Redesigning a minibinder against UPF0102 protein BWY81_00829

The target is UPF0102 protein BWY81_00829, from Bacillota.

Target sequence: MNRHEIGSWAESAACQHLKANGWTIVDRNVRLGCGEIDIVARRQDVTAFVEVKSRSSDRFGTPAEAVTNAKKRRILDAAIRYAQQHGILDEKLRFDIVELADGKIRHIEGAFDASGGSF

Starting binder: MSERERRLERIAEEIARELAPILDEITGQELFLRALELTRKALEEVGDDDEDAVDYILLAVYQRLAQ

All structures and outcomes here are computed predictions, untested by experiment.

Round 1 changes the binder by L to W at position 8 and L to I at position 59. L8, in helix 1, has no steady target contact, while L59, in helix 3, rests against target L100, G103 and K104. The variant's predicted affinity is far lower than that of the parent, the best design so far, so it is dropped. No reliable bound arrangement emerges, which leaves it unclear which replacement is responsible.

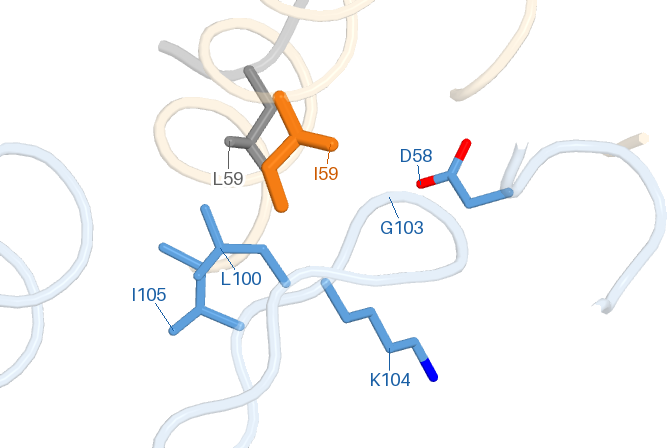
L to I at position 59 near target L100, G103 and K104, with the old side chain gray, the new one orange and target residues blue. In every panel, a dashed line is a polar contact in that particular model; the text counts only contacts that most of the models share.

Round 2 makes E to M at position 51 and Y to A at position 62, both in helix 3. E51 grazes target A20 and N21, and Y62 lies against target M1, I6 and W9. With the parent as reference, the computed result is much worse, and the parent stays. The binder cannot be placed with confidence, so contacts offer no explanation.

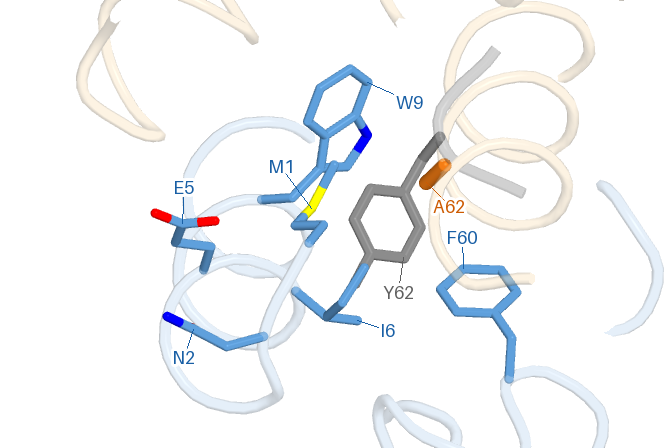
Y to A at position 62, with target M1, I6 and W9.

Round 3 tries A to E at position 35 and E to A at position 51. A35, in helix 2, sits against target W9, whereas E51 is peripheral. The calculations indicate that the pair strongly disfavors complex formation, and it is discarded. The new contacts are uncertain, but a larger, charged side chain plausibly fits poorly against the tryptophan ring.

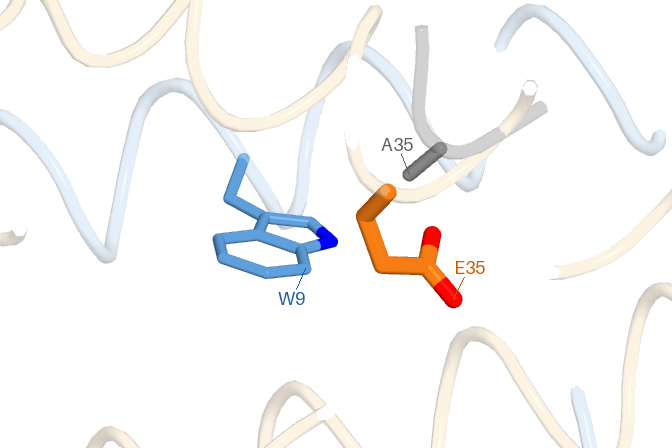
A to E at position 35, beside target W9.

Round 4 combines R to Q at position 40 with L to V at position 58. R40, in helix 2, brushes target Q16, and L58, in helix 3, makes a backbone hydrogen bond to target W9. The pair seems to hurt predicted binding badly and is not kept. No dependable complex is found. Valine retains the backbone atoms, but it branches close to them and may unsettle the helix that positions the bond.

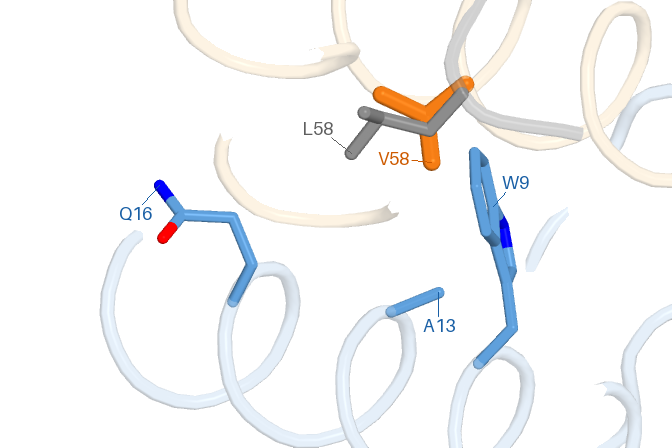
L to V at position 58, with target W9, A13 and Q16.

Round 5 makes F to D at position 32, E to D at position 51 and Y to Q at position 62. F32, in helix 2, covers target W9, S12 and A13; Y62 also meets W9, and E51 lies at the rim. Predicted affinity afterward is sharply reduced, so the parent stands. The binding geometry is unresolved, though trading a ring for a charge at position 32 probably sacrifices nonpolar packing.

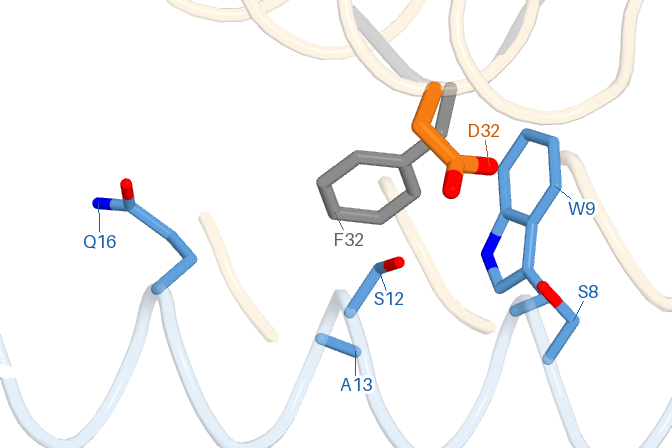
F to D at position 32, overlaid on the parent's pose near target W9, S12 and A13.

Round 6 pairs Y to I at position 62 with A to G at position 66. Y62 spans target M1, I6 and W9, while A66, late in helix 3, just reaches M1. This variant has far lower modelled affinity than the parent and is set aside. I62 keeps only W9, and G66 has no lasting contact. Losing M1 and I6 with nothing to compensate may explain the drop.

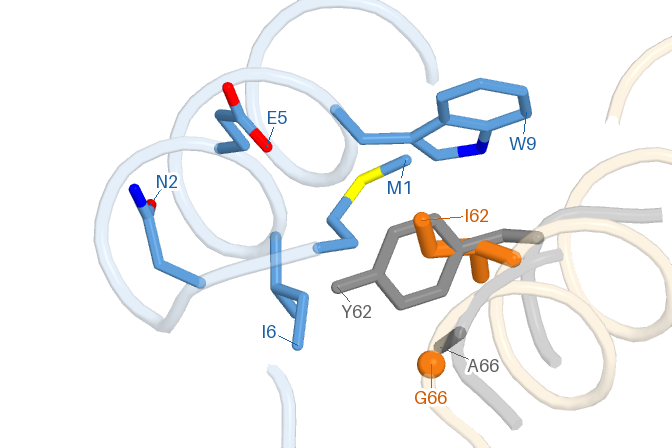
Y to I at position 62 and A to G at position 66, with target M1, I6 and W9.

Round 7 introduces L to E at position 23, L to Q at position 36 and L to K at position 59. L23, in a loop, skims target M1; L36, in helix 2, leans on target Q16; and L59 meets the patch around target L100. Against the parent, the prediction is much worse, and none is retained. There is no trustworthy placement, perhaps because polar groups now stand where leucines supplied a greasy surface.

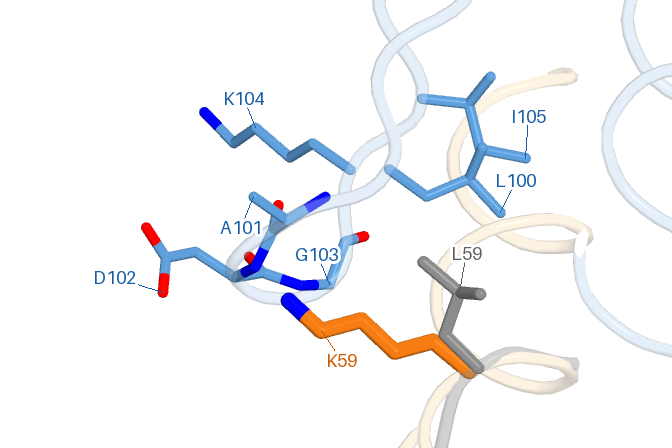
L to K at position 59, overlaid on the parent's pose near target L100, G103 and K104.

Round 8 makes F to N at position 32 and Y to L at position 62, replacing rings that both touch target W9. The calculations indicate that this heavily disfavors the complex, so the parent remains. New contacts cannot be assigned, but small, polar asparagine is probably a poor substitute for phenylalanine's broad face.

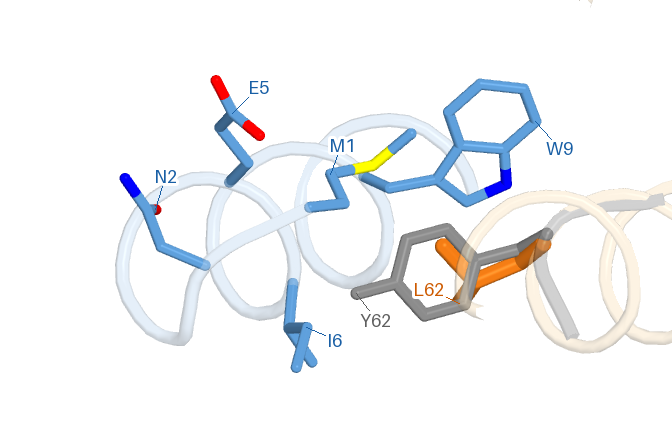
Y to L at position 62, overlaid on the parent's pose near target M1, I6 and W9.

Round 9 tries E to Q at position 51 and V to I at position 61. E51 grazes target A20 and N21, and V61, in helix 3, touches target W9. The pair seems to help predicted binding, and both replacements enter the new parent. Q51 now settles against A20, while I61 stays on W9. A neutral amide may sit more comfortably beside alanine than a charge does, and isoleucine's extra carbon may fill space by the ring. Neither is tested alone.

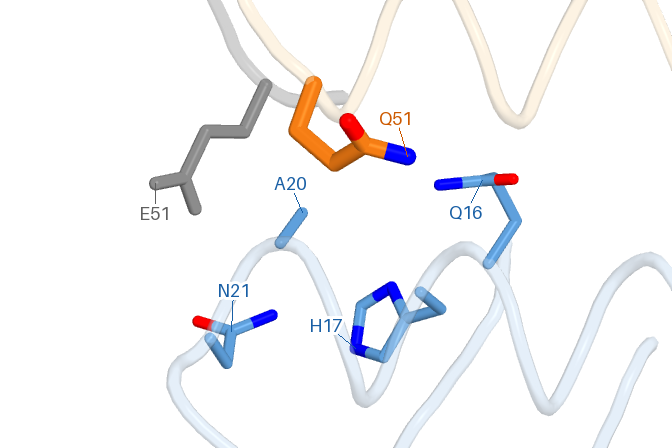
E to Q at position 51, with target H17, A20 and N21.

Round 10 makes L to V at position 58, L to K at position 59 and A to V at position 66. L58 hydrogen-bonds through its backbone to target W9, L59 lies by target L100, and A66 brushes target M1. Expected affinity is greatly reduced, and the parent is kept. No clear complex emerges. The replacements at 58 and 59 each appeared in an earlier setback, which casts suspicion on both without isolating either.

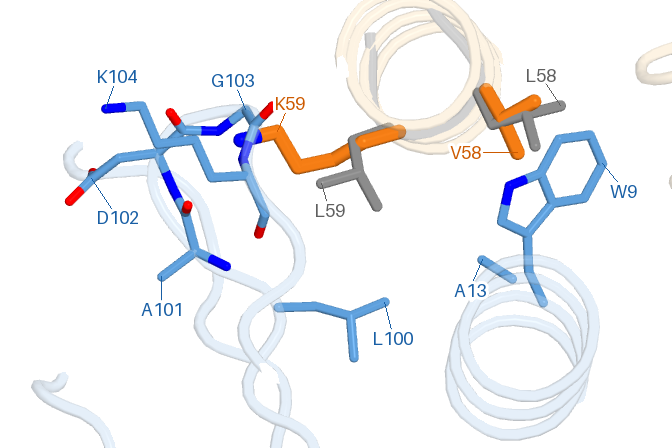
L to K at position 59 and L to V at position 58, overlaid on the parent's pose near target W9, L100 and K104.

Round 11 combines L to Y at position 31, Q to R at position 51 and L to I at position 58. L31, in helix 2, and L58 engage target W9, and Q51 rests on target A20. The variant's computed affinity is far below the parent's, so it is dropped. Its placement is uncertain; crowding by tyrosine or arginine, or isoleucine's branching near the backbone, could contribute.

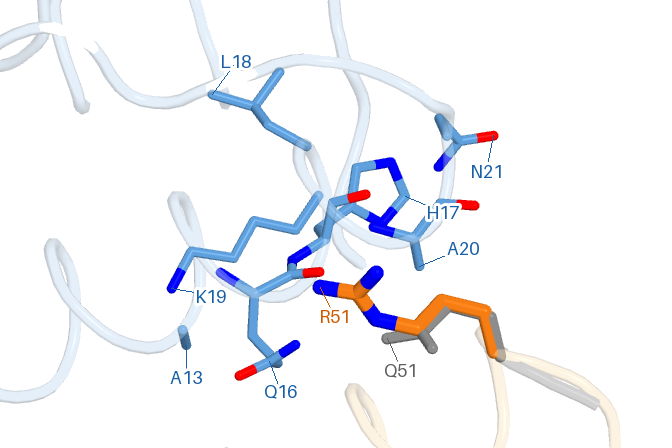
Q to R at position 51, overlaid on the parent's pose near target H17, A20 and N21.

Round 12 makes F to M at position 32 and R to K at position 40. F32 covers target W9, S12 and A13, while R40 only skims target Q16. Relative to the parent, the modelled result is much worse, and neither is kept. No reliable arrangement appears. Since R40 is marginal, the likelier cause is that flexible methionine cannot stand in for a flat ring.

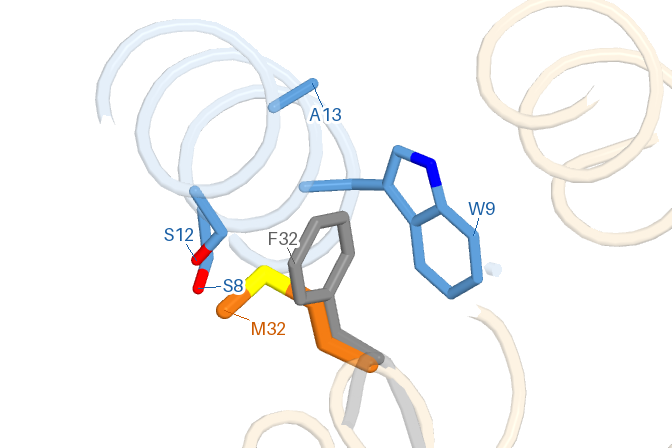
F to M at position 32, overlaid on the parent's pose near target W9, S12 and A13.

Round 13 introduces L to T at position 36, Y to W at position 62 and L to V at position 65. L36 meets target Q16, Y62 spans target M1, I6 and W9, and L65, in helix 3, grazes M1. The calculations indicate that the set strongly disfavors association, so the parent stays. Contacts are unresolved, but threonine and valine suit helices less well than leucine, and tryptophan may be too bulky.

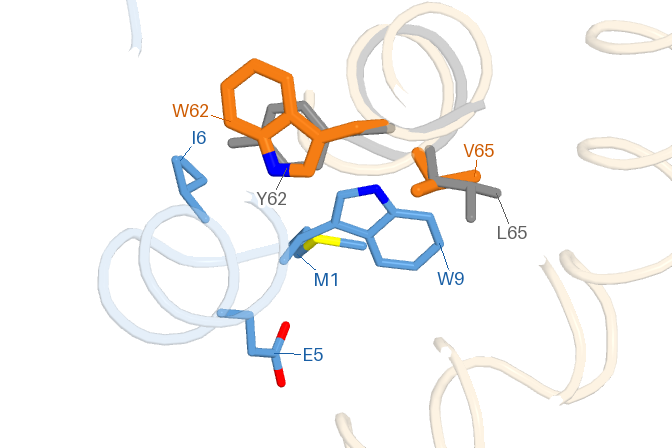
Y to W at position 62 and L to V at position 65, overlaid on the parent's pose near target M1, I6 and W9.

Round 14 makes I to V at position 26, L to I at position 59 and Y to G at position 62. I26, in a loop, has no steady target contact; L59 meets target L100, G103 and K104; and Y62 meets target M1, I6 and W9. The set seems to help predicted binding, and the variant becomes the parent.

V26 still makes no lasting contact, I59 keeps leucine's partners, and G62 only brushes M1 and W9. Elsewhere, binder L65 gains packing against W9 and a backbone-to-backbone hydrogen bond with M1, and binder D55 adds packing on target H17 relative to the previous parent. Removing the side chain at 62 entirely may let the helix end approach the target, although no single replacement can be credited. Isoleucine at 59 also featured in round 1, so it is tolerated in at least some company.

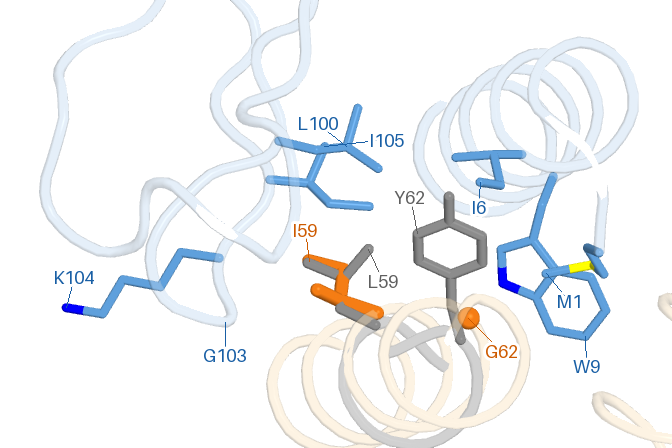
L to I at position 59 and Y to G at position 62, with target M1, W9, L100 and K104.

Round 15 tries D to W at position 55, L to F at position 65 and A to L at position 66, all in helix 3. D55 hydrogen-bonds to target H17 and touches target I105, L65 holds target M1 and W9, and A66 now rests on target I6. Predicted affinity is steeply reduced, and the parent stands. No convincing complex remains, possibly because every replacement adds bulk and tryptophan cannot accept aspartate's hydrogen bond.

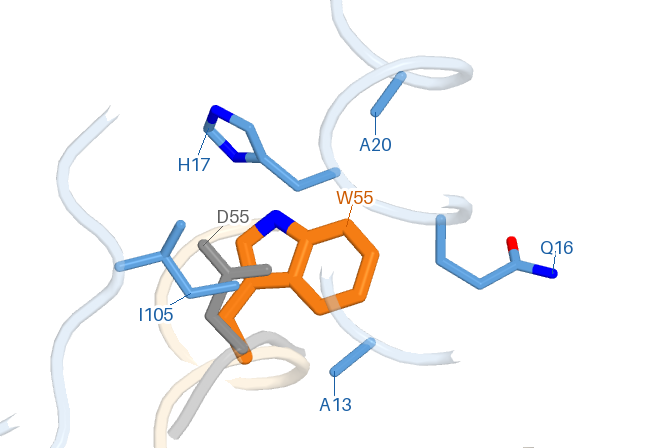
D to W at position 55, with target H17 and I105.

Round 16 pairs F to L at position 32 with A to R at position 66. F32 covers target W9, S12 and A13, and A66 touches target I6. The variant has far lower expected affinity than the parent and is discarded. L32 loses A13, R66 stays on I6, and the binder shifts. Its loop residues L23 and V26 form backbone hydrogen bonds with target M1, and L23 reaches I6, but its L65 loses both M1 and W9. The gains apparently fail to repay the losses.

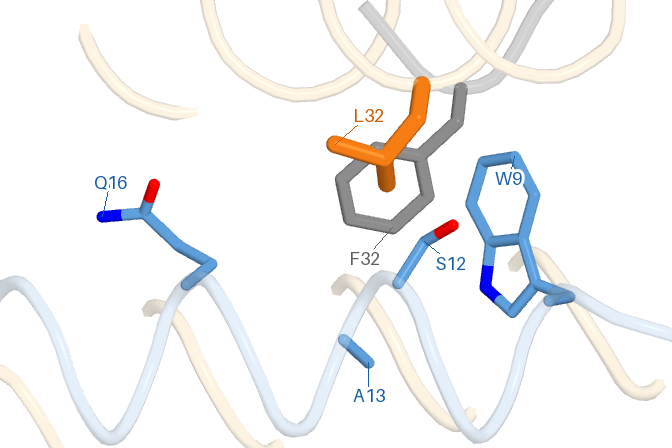
F to L at position 32, with target W9, S12 and A13.

Round 17 makes I to K at position 59, G to Q at position 62 and A to G at position 66. I59 meets target L100, G103 and K104, G62 skims target M1 and W9, and A66 touches target I6. Compared with the parent, the computed outcome is much worse, and none is kept. The geometry is uncertain, but lysine may be repelled by K104, and glutamine may obstruct the helix's approach.

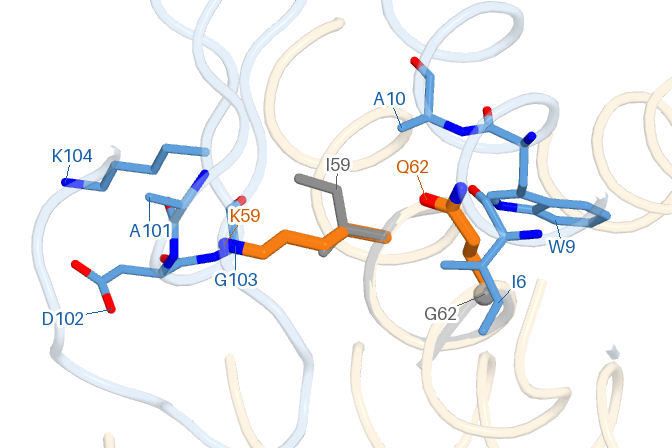
I to K at position 59 and G to Q at position 62, overlaid on the parent's pose near target I6, W9 and K104.

The best design overall comes from round 14 and is predicted to be far better than the start, with a confidently modelled interface. Its new residues are V26, Q51, I59, I61 and G62.

Final binder: MSERERRLERIAEEIARELAPILDEVTGQELFLRALELTRKALEEVGDDDQDAVDYILIAIGQRLAQ

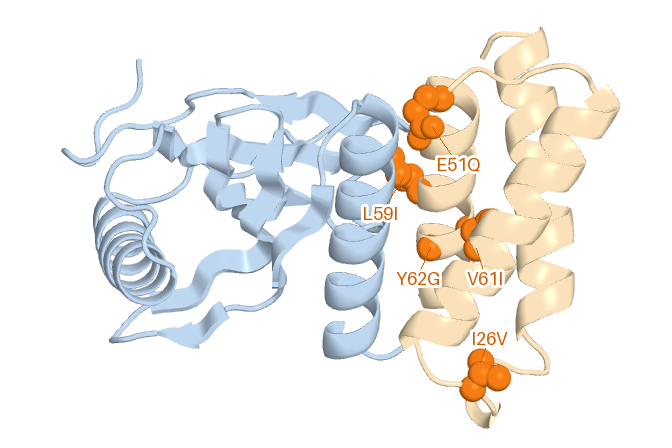
The whole final complex, with the target pale blue, the binder pale orange and side chains that differ from the start as orange spheres.

The predictions favor a nonpolar cradle for target W9, built from binder L31, F32, A35, I61 and L65, with a backbone hydrogen bond from L58. Phenylalanine appears preferred at 32, where every replacement accompanied a large predicted loss. The models also favor leucine at 36 against target Q16, neutral glutamine at 51 against target A20, aspartate at 55 bonding to target H17, and Y56 with an aliphatic residue at 59 along the patch around target G103. In the final combination, glycine at 62 and alanine at 66 seem to leave room for binder L65 to reach the backbone of target M1.

Because replacements always came in groups, these preferences are inferences. The predictions argue against charge at 32, 35 or 59, branching near the backbone at 58, and added bulk at 31, 55, 65 or 66.